Biochemist: The target is a response regulator from Bacteroidota, possibly just one domain of it: MKILIIEDDKIKIERLSNFLETHVIVTKESFQSGMSELKRDHEEYDLLILDMTIPLWEKGLNDLGGNYEQFGGEKILREMKRRKIFLPTILFTMFDVFPTKEGNLTFDEINAIFKDLFTSFYIGAVFYNANEDNWQIDMSDLILELEK

The starting minibinder is: MSDAEVAAVLKRLKAQFLQRVKNSEEFNALHGIFKRYYDKMGYNPDSIDPERLLREFDRELDEGLREHQ

Predicted structure:
């Protein structure tokens, strides 16, 4: 498969790339660069692996990333829906709680909300713990569901 | 440090971060501070005093929250 990864954590990128070494991997590290790639070439990809917590712009630019109410990964999903970019998507996050103005949402709650909101392309979510490899089983299970 | 001790410090960093940020705006604004300390602990555990790292992290979060307001 050709897989787009939108993630800014270099450790997560390295571990994910090693796990998916039999696939063609393209990595973007921000909302802006990830969204530009999706708009240009989404049809070239089979899968998007998306982190919830990405900056709006690449590190080392004037960073405006943390100044609005939505997580960068959520913003990508909403733009994909609006633009009808239905690339199968797996969320890959290290956080199990997401603070919002209406209160905290858990990993399972976010996953359920996204399955409901983005039914045309959202597959599911994988929880990433540093120093553990059990996310690989969950990731493999979701990737196998794409083949159904 | 052992893998278990590293995991415990990483868990404390995440817990302290999540206790301090109240919404997605604060989460996104301070996420960079969290990642620097998380990566420092994850990459170089043997060169780190965990209690000093956690104190410095808490101080940077305080400063970041004041500036974000």
């Amino acid at each position: 498969m050709k897989i787009l990864i939108i993630e800014d954590d270099k450790i997560k990128i390295e571990r994910l790339s090693n796990f998916l070494e039999t696939h063609v991997i393209v990595t973007k590290e921000s909302f802006q660069s990830g969204m530009s790639e999706l708009k240009r070439d989404h049809e070239e990809y089979d899968l998007l692996i998306l982190d919830m917590t990405i900056p709006l712009w690449e590190k080392g630019l004037n960073d405006l990333g943390g100044n609005y109410e939505q997580f960068g990964g959520e913003k990508i999903l909403r733009e994909m829906k609006r633009r009808k970019i239905f690339l199968p998507t797996i969320l890959f996050t290290m956080f199990d709680v997401f603070p919002t103005k209406e209160g905290n949402l858990t990993f399972d709650e976010i996953n359920a909300i996204f399955k409901d909101l983005f039914t045309s392309f959202y597959i599911g979510a994988v929880f990433y713990n540093a120093n553990e490899d059990n996310w690989q089983i969950d990731m493999s299970d979701l990737i196998l569901e794409l083949e159904k | 440090m052992s893998d278990a001790e590293v995991a415990a410090v990483l868990k404390r960093l995440k817990a302290q971060f999540l206790q301090r940020v109240k919404n997605s705006e604060e989460f996104n604004a301070l996420h960079g501070i969290f990642k620097r300390y998380y990566d420092k602990m994850g990459y170089n555990p043997d060169s780190i005093d965990p209690e000093r790292l956690l104190r410095e992290f808490d101080r940077e979060l305080d400063e970041g929250l004041r500036e974000h307001q």

All structures here, and all verdicts on binding, are computed rather than measured.

What does tryptophan in place of the binder's Asn28 do?

Structural biologist: Asn28, in helix 2, hydrogen-bonds to the backbone of the target's Gln70 and rests against Phe71. The variant is predicted to bind worse than the starting design, our reference. It has no reliable docked position, perhaps because the bulky indole cannot reproduce that hydrogen bond.

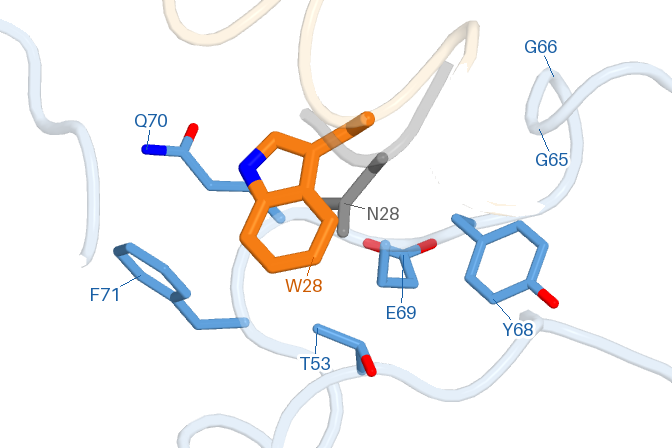
Tryptophan in place of Asn28 near Gln70 and Phe71, with the old side chain gray, the new one orange and target residues blue. These views use one predicted model apiece and draw its polar contacts as dashes; the text counts only contacts that most of the models share.

Biochemist: How about threonine in place of Ala7, with glutamine in place of Asn23?

Structural biologist: Ala7, in helix 1, grazes the target's Asn131, and Asn23, in the following loop, lies against its Thr100. Predicted affinity falls. The binder's placement becomes uncertain, and either substitution could be responsible.

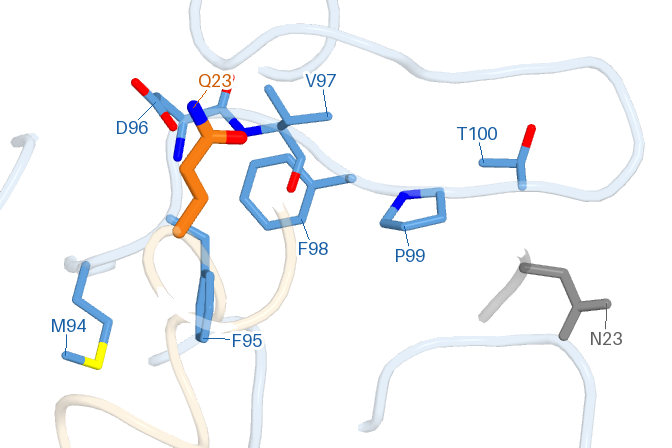
Glutamine in place of Asn23, overlaid on the reference pose, with target Pro99 and Thr100.

Biochemist: And isoleucine in place of Asn23, with methionine in place of Phe34?

Structural biologist: Asn23 meets the target's Thr100, while Phe34, in helix 2, sits against its Met94 and Phe95. The pair is expected to hurt. No clear arrangement emerges; flexible methionine may cover that hydrophobic patch less well than a ring.

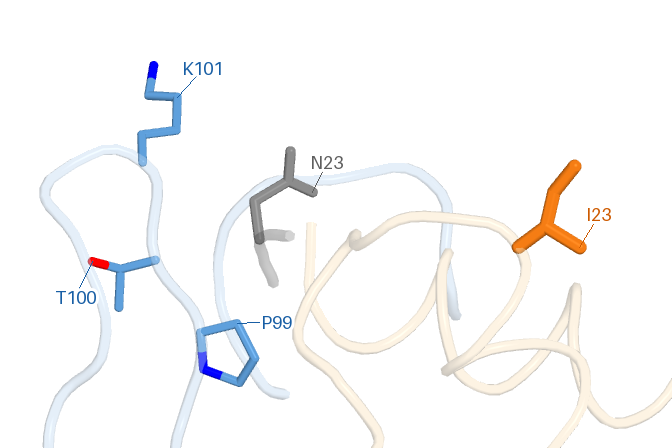
Isoleucine in place of Asn23, overlaid on the reference pose, with target Pro99, Thr100 and Lys101.

Biochemist: What about lysine in place of Glu25, with arginine in place of Phe34?

Structural biologist: Glu25, in helix 2, touches the target's Glu69 despite their like charges, and Phe34 covers the hydrophobic patch. This is predicted to be deleterious. The docking is unresolved, though burying arginine's charge there could plausibly be costly.

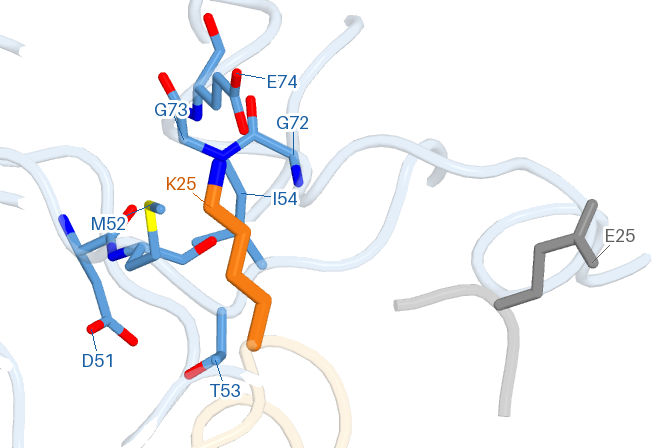
Lysine in place of Glu25, overlaid on the reference pose, with target Asp51, Thr53 and Glu74.

Biochemist: Asparagine in place of Phe34, and methionine in place of Tyr43?

Structural biologist: Phe34 contacts the target's Met94 and Phe95; Tyr43, further along helix 2, leans on its Ile11. Binding is predicted to be worse, with no dependable model of the complex. Small, polar asparagine may leave the patch uncovered, but its effect is not isolated.

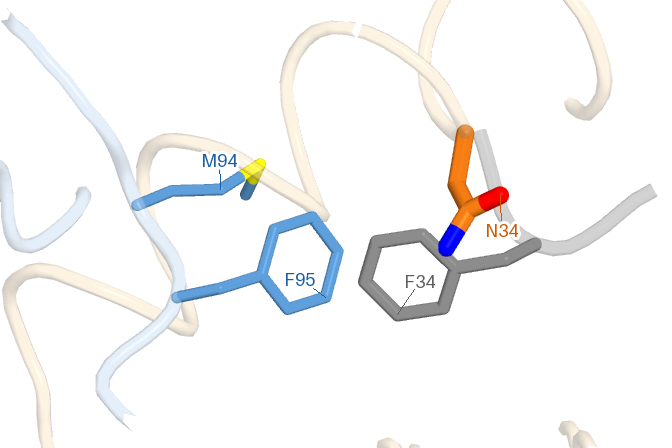
Asparagine in place of Phe34, overlaid on the reference pose, with target Met94 and Phe95.

Biochemist: Tyrosine in place of Lys22, plus histidine in place of Phe34?

Structural biologist: Lys22, in the loop, only brushes the target's Pro99 and Thr100, whereas Phe34 sits on Met94 and Phe95. Predicted affinity drops. The new contacts are uncertain; histidine keeps a ring, but possibly too polar a one.

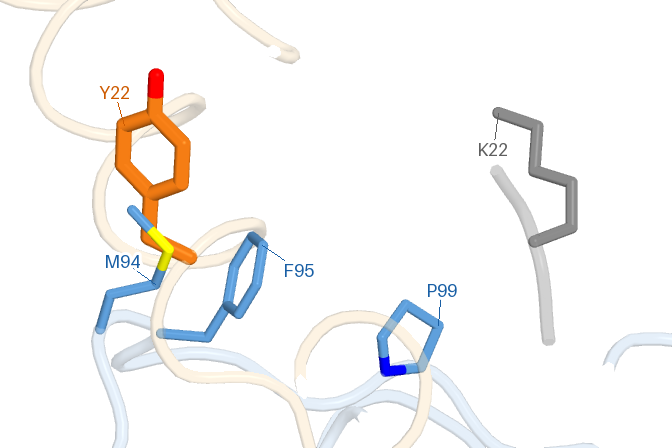
Tyrosine in place of Lys22, overlaid on the reference pose, with target Met94, Phe95 and Pro99.

Biochemist: What of lysine in place of Glu25, with glutamate in place of Arg52?

Structural biologist: Glu25 adjoins the target's Glu69, and Arg52, in helix 3, makes no lasting target contact. Together these charge reversals are expected to hurt. The binder finds no settled position, so the cause is unclear.

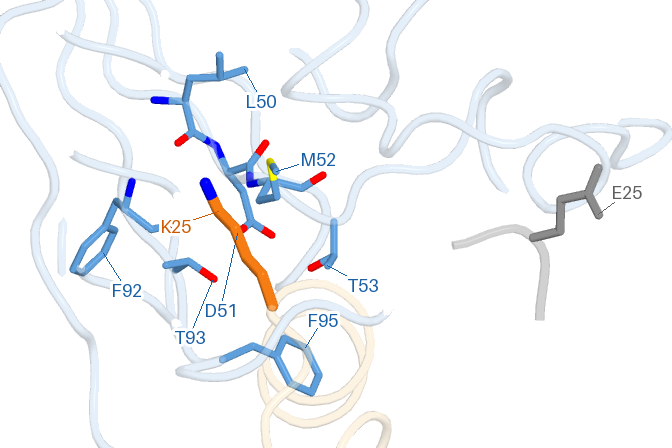
Lysine in place of Glu25, overlaid on the reference pose, with target Asp51, Thr53 and Phe95.

Biochemist: And lysine in place of Glu25 by itself?

Structural biologist: That removes the acid beside the target's Glu69. It is predicted to be deleterious, again without a trustworthy docking. Simple electrostatics would favor lysine, so the contacts do not explain this. It may also account for some of the loss in the paired variants containing it.

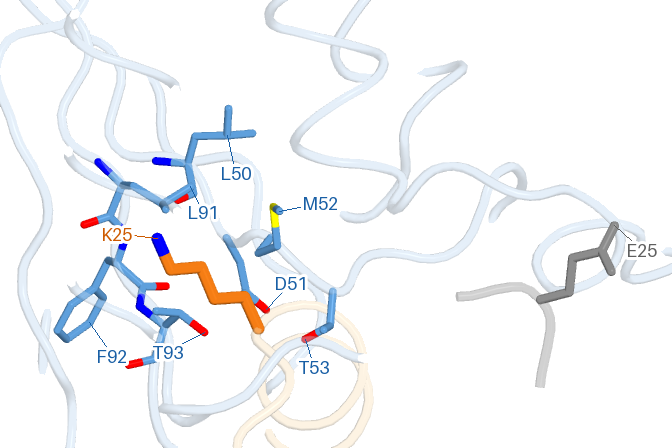
Lysine in place of Glu25, overlaid on the reference pose, with target Asp51, Met52 and Thr53.

Biochemist: Methionine in place of Lys14, with serine in place of Ala29?

Structural biologist: Lys14, in helix 1, hydrogen-bonds to the backbone of the target's Met94 and lies along Phe95. Ala29, in helix 2, skims its Gly66. The variant is predicted to bind worse and cannot be placed reliably. Methionine lacks lysine's hydrogen-bonding amine, a plausible cause, though serine may contribute.

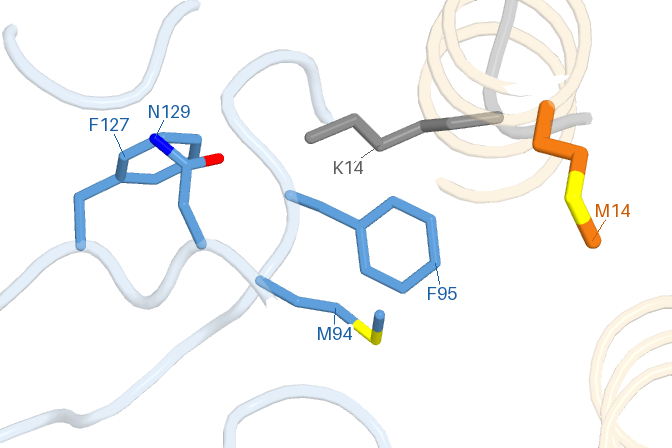
Methionine in place of Lys14, overlaid on the reference pose, with target Met94 and Phe95.

Biochemist: How does arginine in place of Lys22 fare with histidine in place of Phe34?

Structural biologist: Lys22 is at the fringe of the target's Pro99 and Thr100, and Phe34 is on the hydrophobic patch. Predicted affinity falls, and the geometry is uncertain. Since arginine preserves the charge, suspicion leans toward histidine.

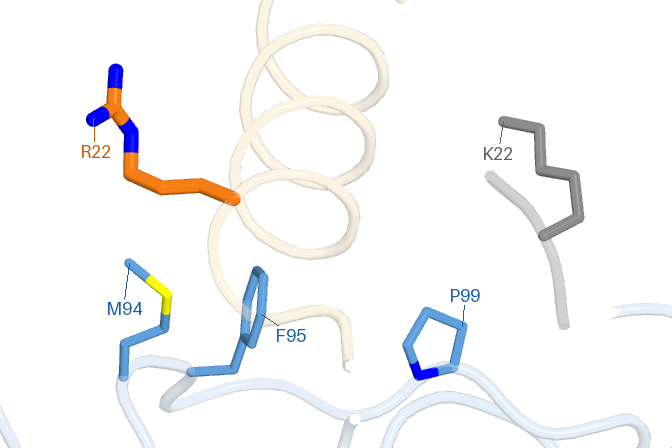
Arginine in place of Lys22, overlaid on the reference pose, with target Met94, Phe95 and Pro99.

Biochemist: Leucine in place of Phe27, and tyrosine in place of Asn28?

Structural biologist: Phe27, in helix 2, nestles among the target's Thr53, Phe71, Phe95 and Pro99, while Asn28 bonds to the Gln70 backbone. The combination is expected to hurt. No convincing complex forms in the model; leucine may underfill the hollow, or tyrosine may crowd its surroundings.

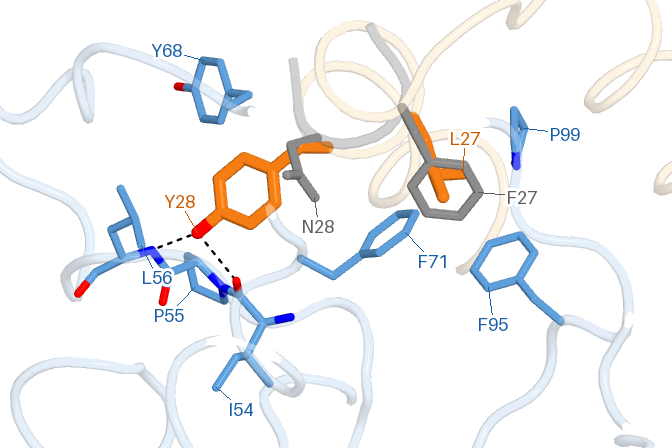
Leucine in place of Phe27 and tyrosine in place of Asn28, with target Tyr68, Phe71, Phe95 and Pro99.

Biochemist: Arginine in place of Glu25, with histidine in place of Asn28?

Structural biologist: The old residues meet the target's loop from Glu69 to Phe71. This variant is predicted to bind worse, its orientation left undetermined. Every ring tried at position 28 accompanies a loss, suggesting that compact asparagine fits best, although arginine could equally be responsible here.

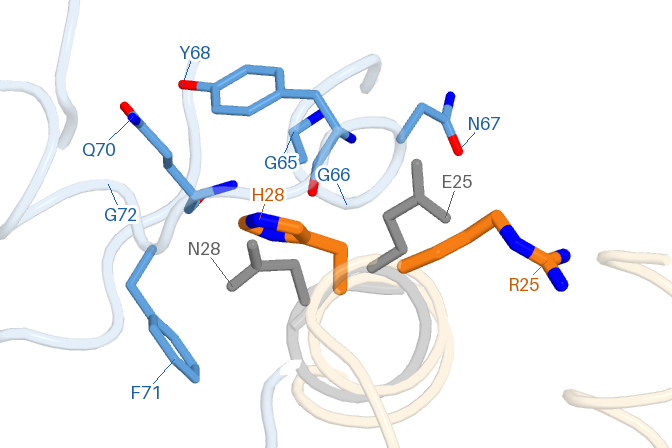
Arginine in place of Glu25 and histidine in place of Asn28, overlaid on the reference pose, with target Tyr68, Gln70 and Phe71.

Biochemist: What does arginine in place of Tyr43 do?

Structural biologist: Tyr43 rests on the target's Ile11. The variant is predicted to bind far better and becomes the reference. Arg43 itself only grazes the target's Lys10 and Ile11, but contacts shift elsewhere. The binder's Leu18 gains Pro99, and its Phe27 gains Gln70. Its Ser24 now hydrogen-bonds to Gln70, giving up Phe71 and bonds to the Glu69 and Pro99 backbones. Arginine's own contacts do not explain the gain; perhaps removing the ring lets the binder settle differently.

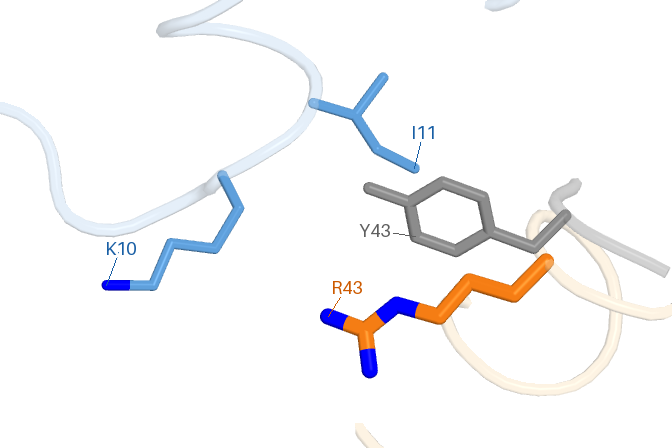
Arginine in place of Tyr43, with target Lys10 and Ile11.

Biochemist: And glycine in place of Ala7, with glutamine in place of Gly42?

Structural biologist: Ala7 lightly touches the target's Ala130 and Asn131; Gly42, in helix 2, has no consistent partner. The pair is predicted to be beneficial, and this variant becomes the reference. Gly7 just brushes Asn131, while Gln42 lies against the target's Ile11. Glutamine may supply packing that glycine cannot, and it favors helices more, but neither substitution is tested alone.

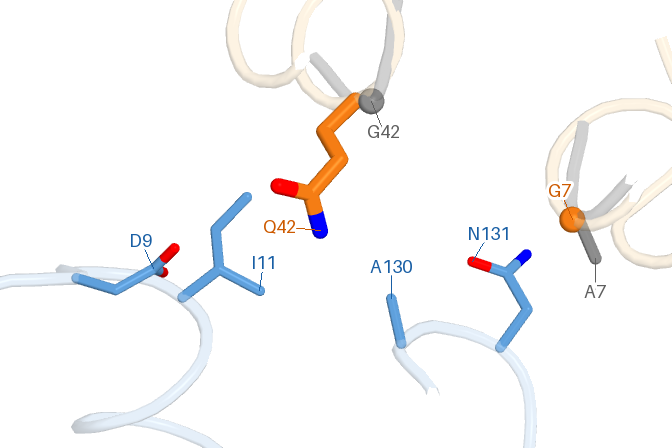
Glutamine in place of Gly42 and glycine in place of Ala7, with target Asp9, Ile11, Ala130 and Asn131.

Biochemist: Valine in place of Phe27?

Structural biologist: In this reference, Phe27 contacts the target's Thr53, Gln70 and Phe95. Predicted affinity falls sharply, and the binder loses its defined position. Valine is probably too short to bridge those residues, consistent with the loss in the leucine variant.

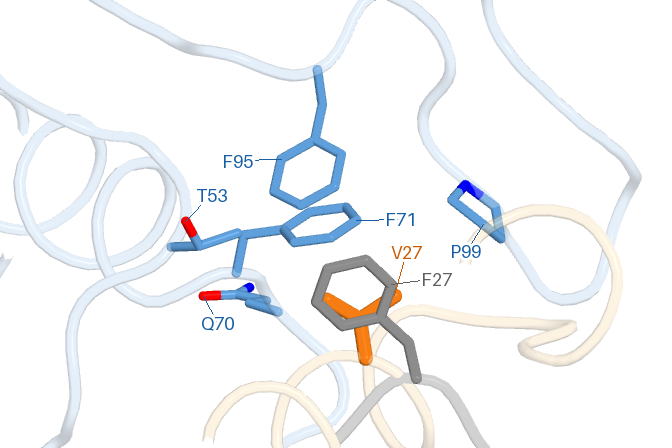
Valine in place of Phe27, with target Thr53, Gln70 and Phe95.

Biochemist: Serine in place of Asp3, with leucine in place of Ser24?

Structural biologist: Asp3, in helix 1, hydrogen-bonds through its backbone to the target's Asn131, and Ser24, in helix 2, bonds to its Gln70. This is expected to hurt greatly. Ser3 keeps the backbone bond. Leu24 lies against Gln70 and Phe71 without the hydrogen bond, and the binder's Asn23 loses the target's Thr100 and Lys101. Leucine seems the likelier cause, possibly by displacing that loop, though it is not isolated.

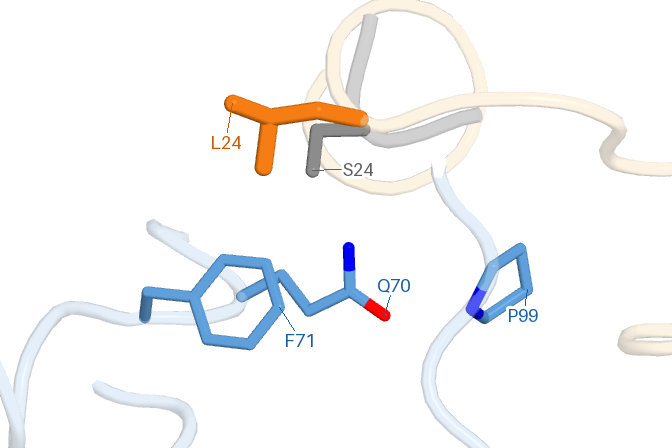
Leucine in place of Ser24, with target Gln70, Phe71 and Pro99.

Biochemist: Which design is best overall?

Structural biologist: The one carrying Gly7, Gln42 and Arg43. It is predicted to bind far better than the start, with a confidently modelled interface: MSDAEVGAVLKRLKAQFLQRVKNSEEFNALHGIFKRYYDKMQRNPDSIDPERLLREFDRELDEGLREHQ

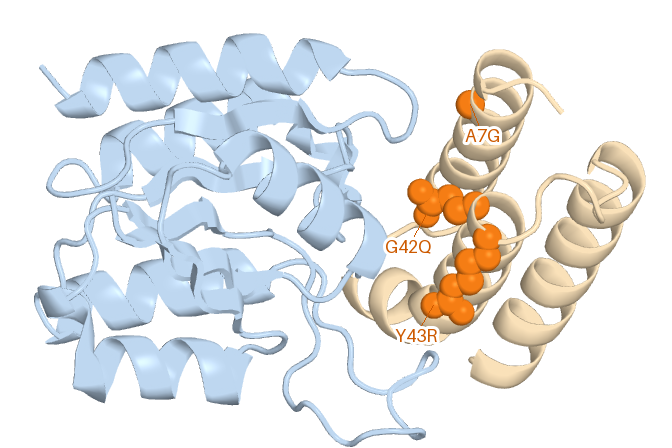
The final complex, target pale blue and binder pale orange, with side chains that differ from the start as orange spheres.

Biochemist: What does this target want from a binder?

Structural biologist: The predictions favor a hydrophobic center around the target's Met94 and Phe95, covered by the binder's Phe17, Leu18, Phe27 and Phe34. The evidence for a large ring is clearest at position 27; position 34 changes only alongside other substitutions.

Around that center they favor hydrogen-bonding side chains on the binder: Lys14 for the target's Met94 backbone, and compact Ser24 and Asn28 for its Gln70. The binder's Lys11 and Lys35 form modelled salt bridges with the target's Glu132 and Asp9, respectively, though neither is varied. Near the target's Ile11, arginine is preferred to tyrosine at binder position 43, and glutamine at 42 is favored together with glycine at 7.

The predictions argue against smaller side chains at binder position 27, rings at 28 and lysine at 25, and more tentatively against polar residues at 34 and hydrophobic bulk at 24.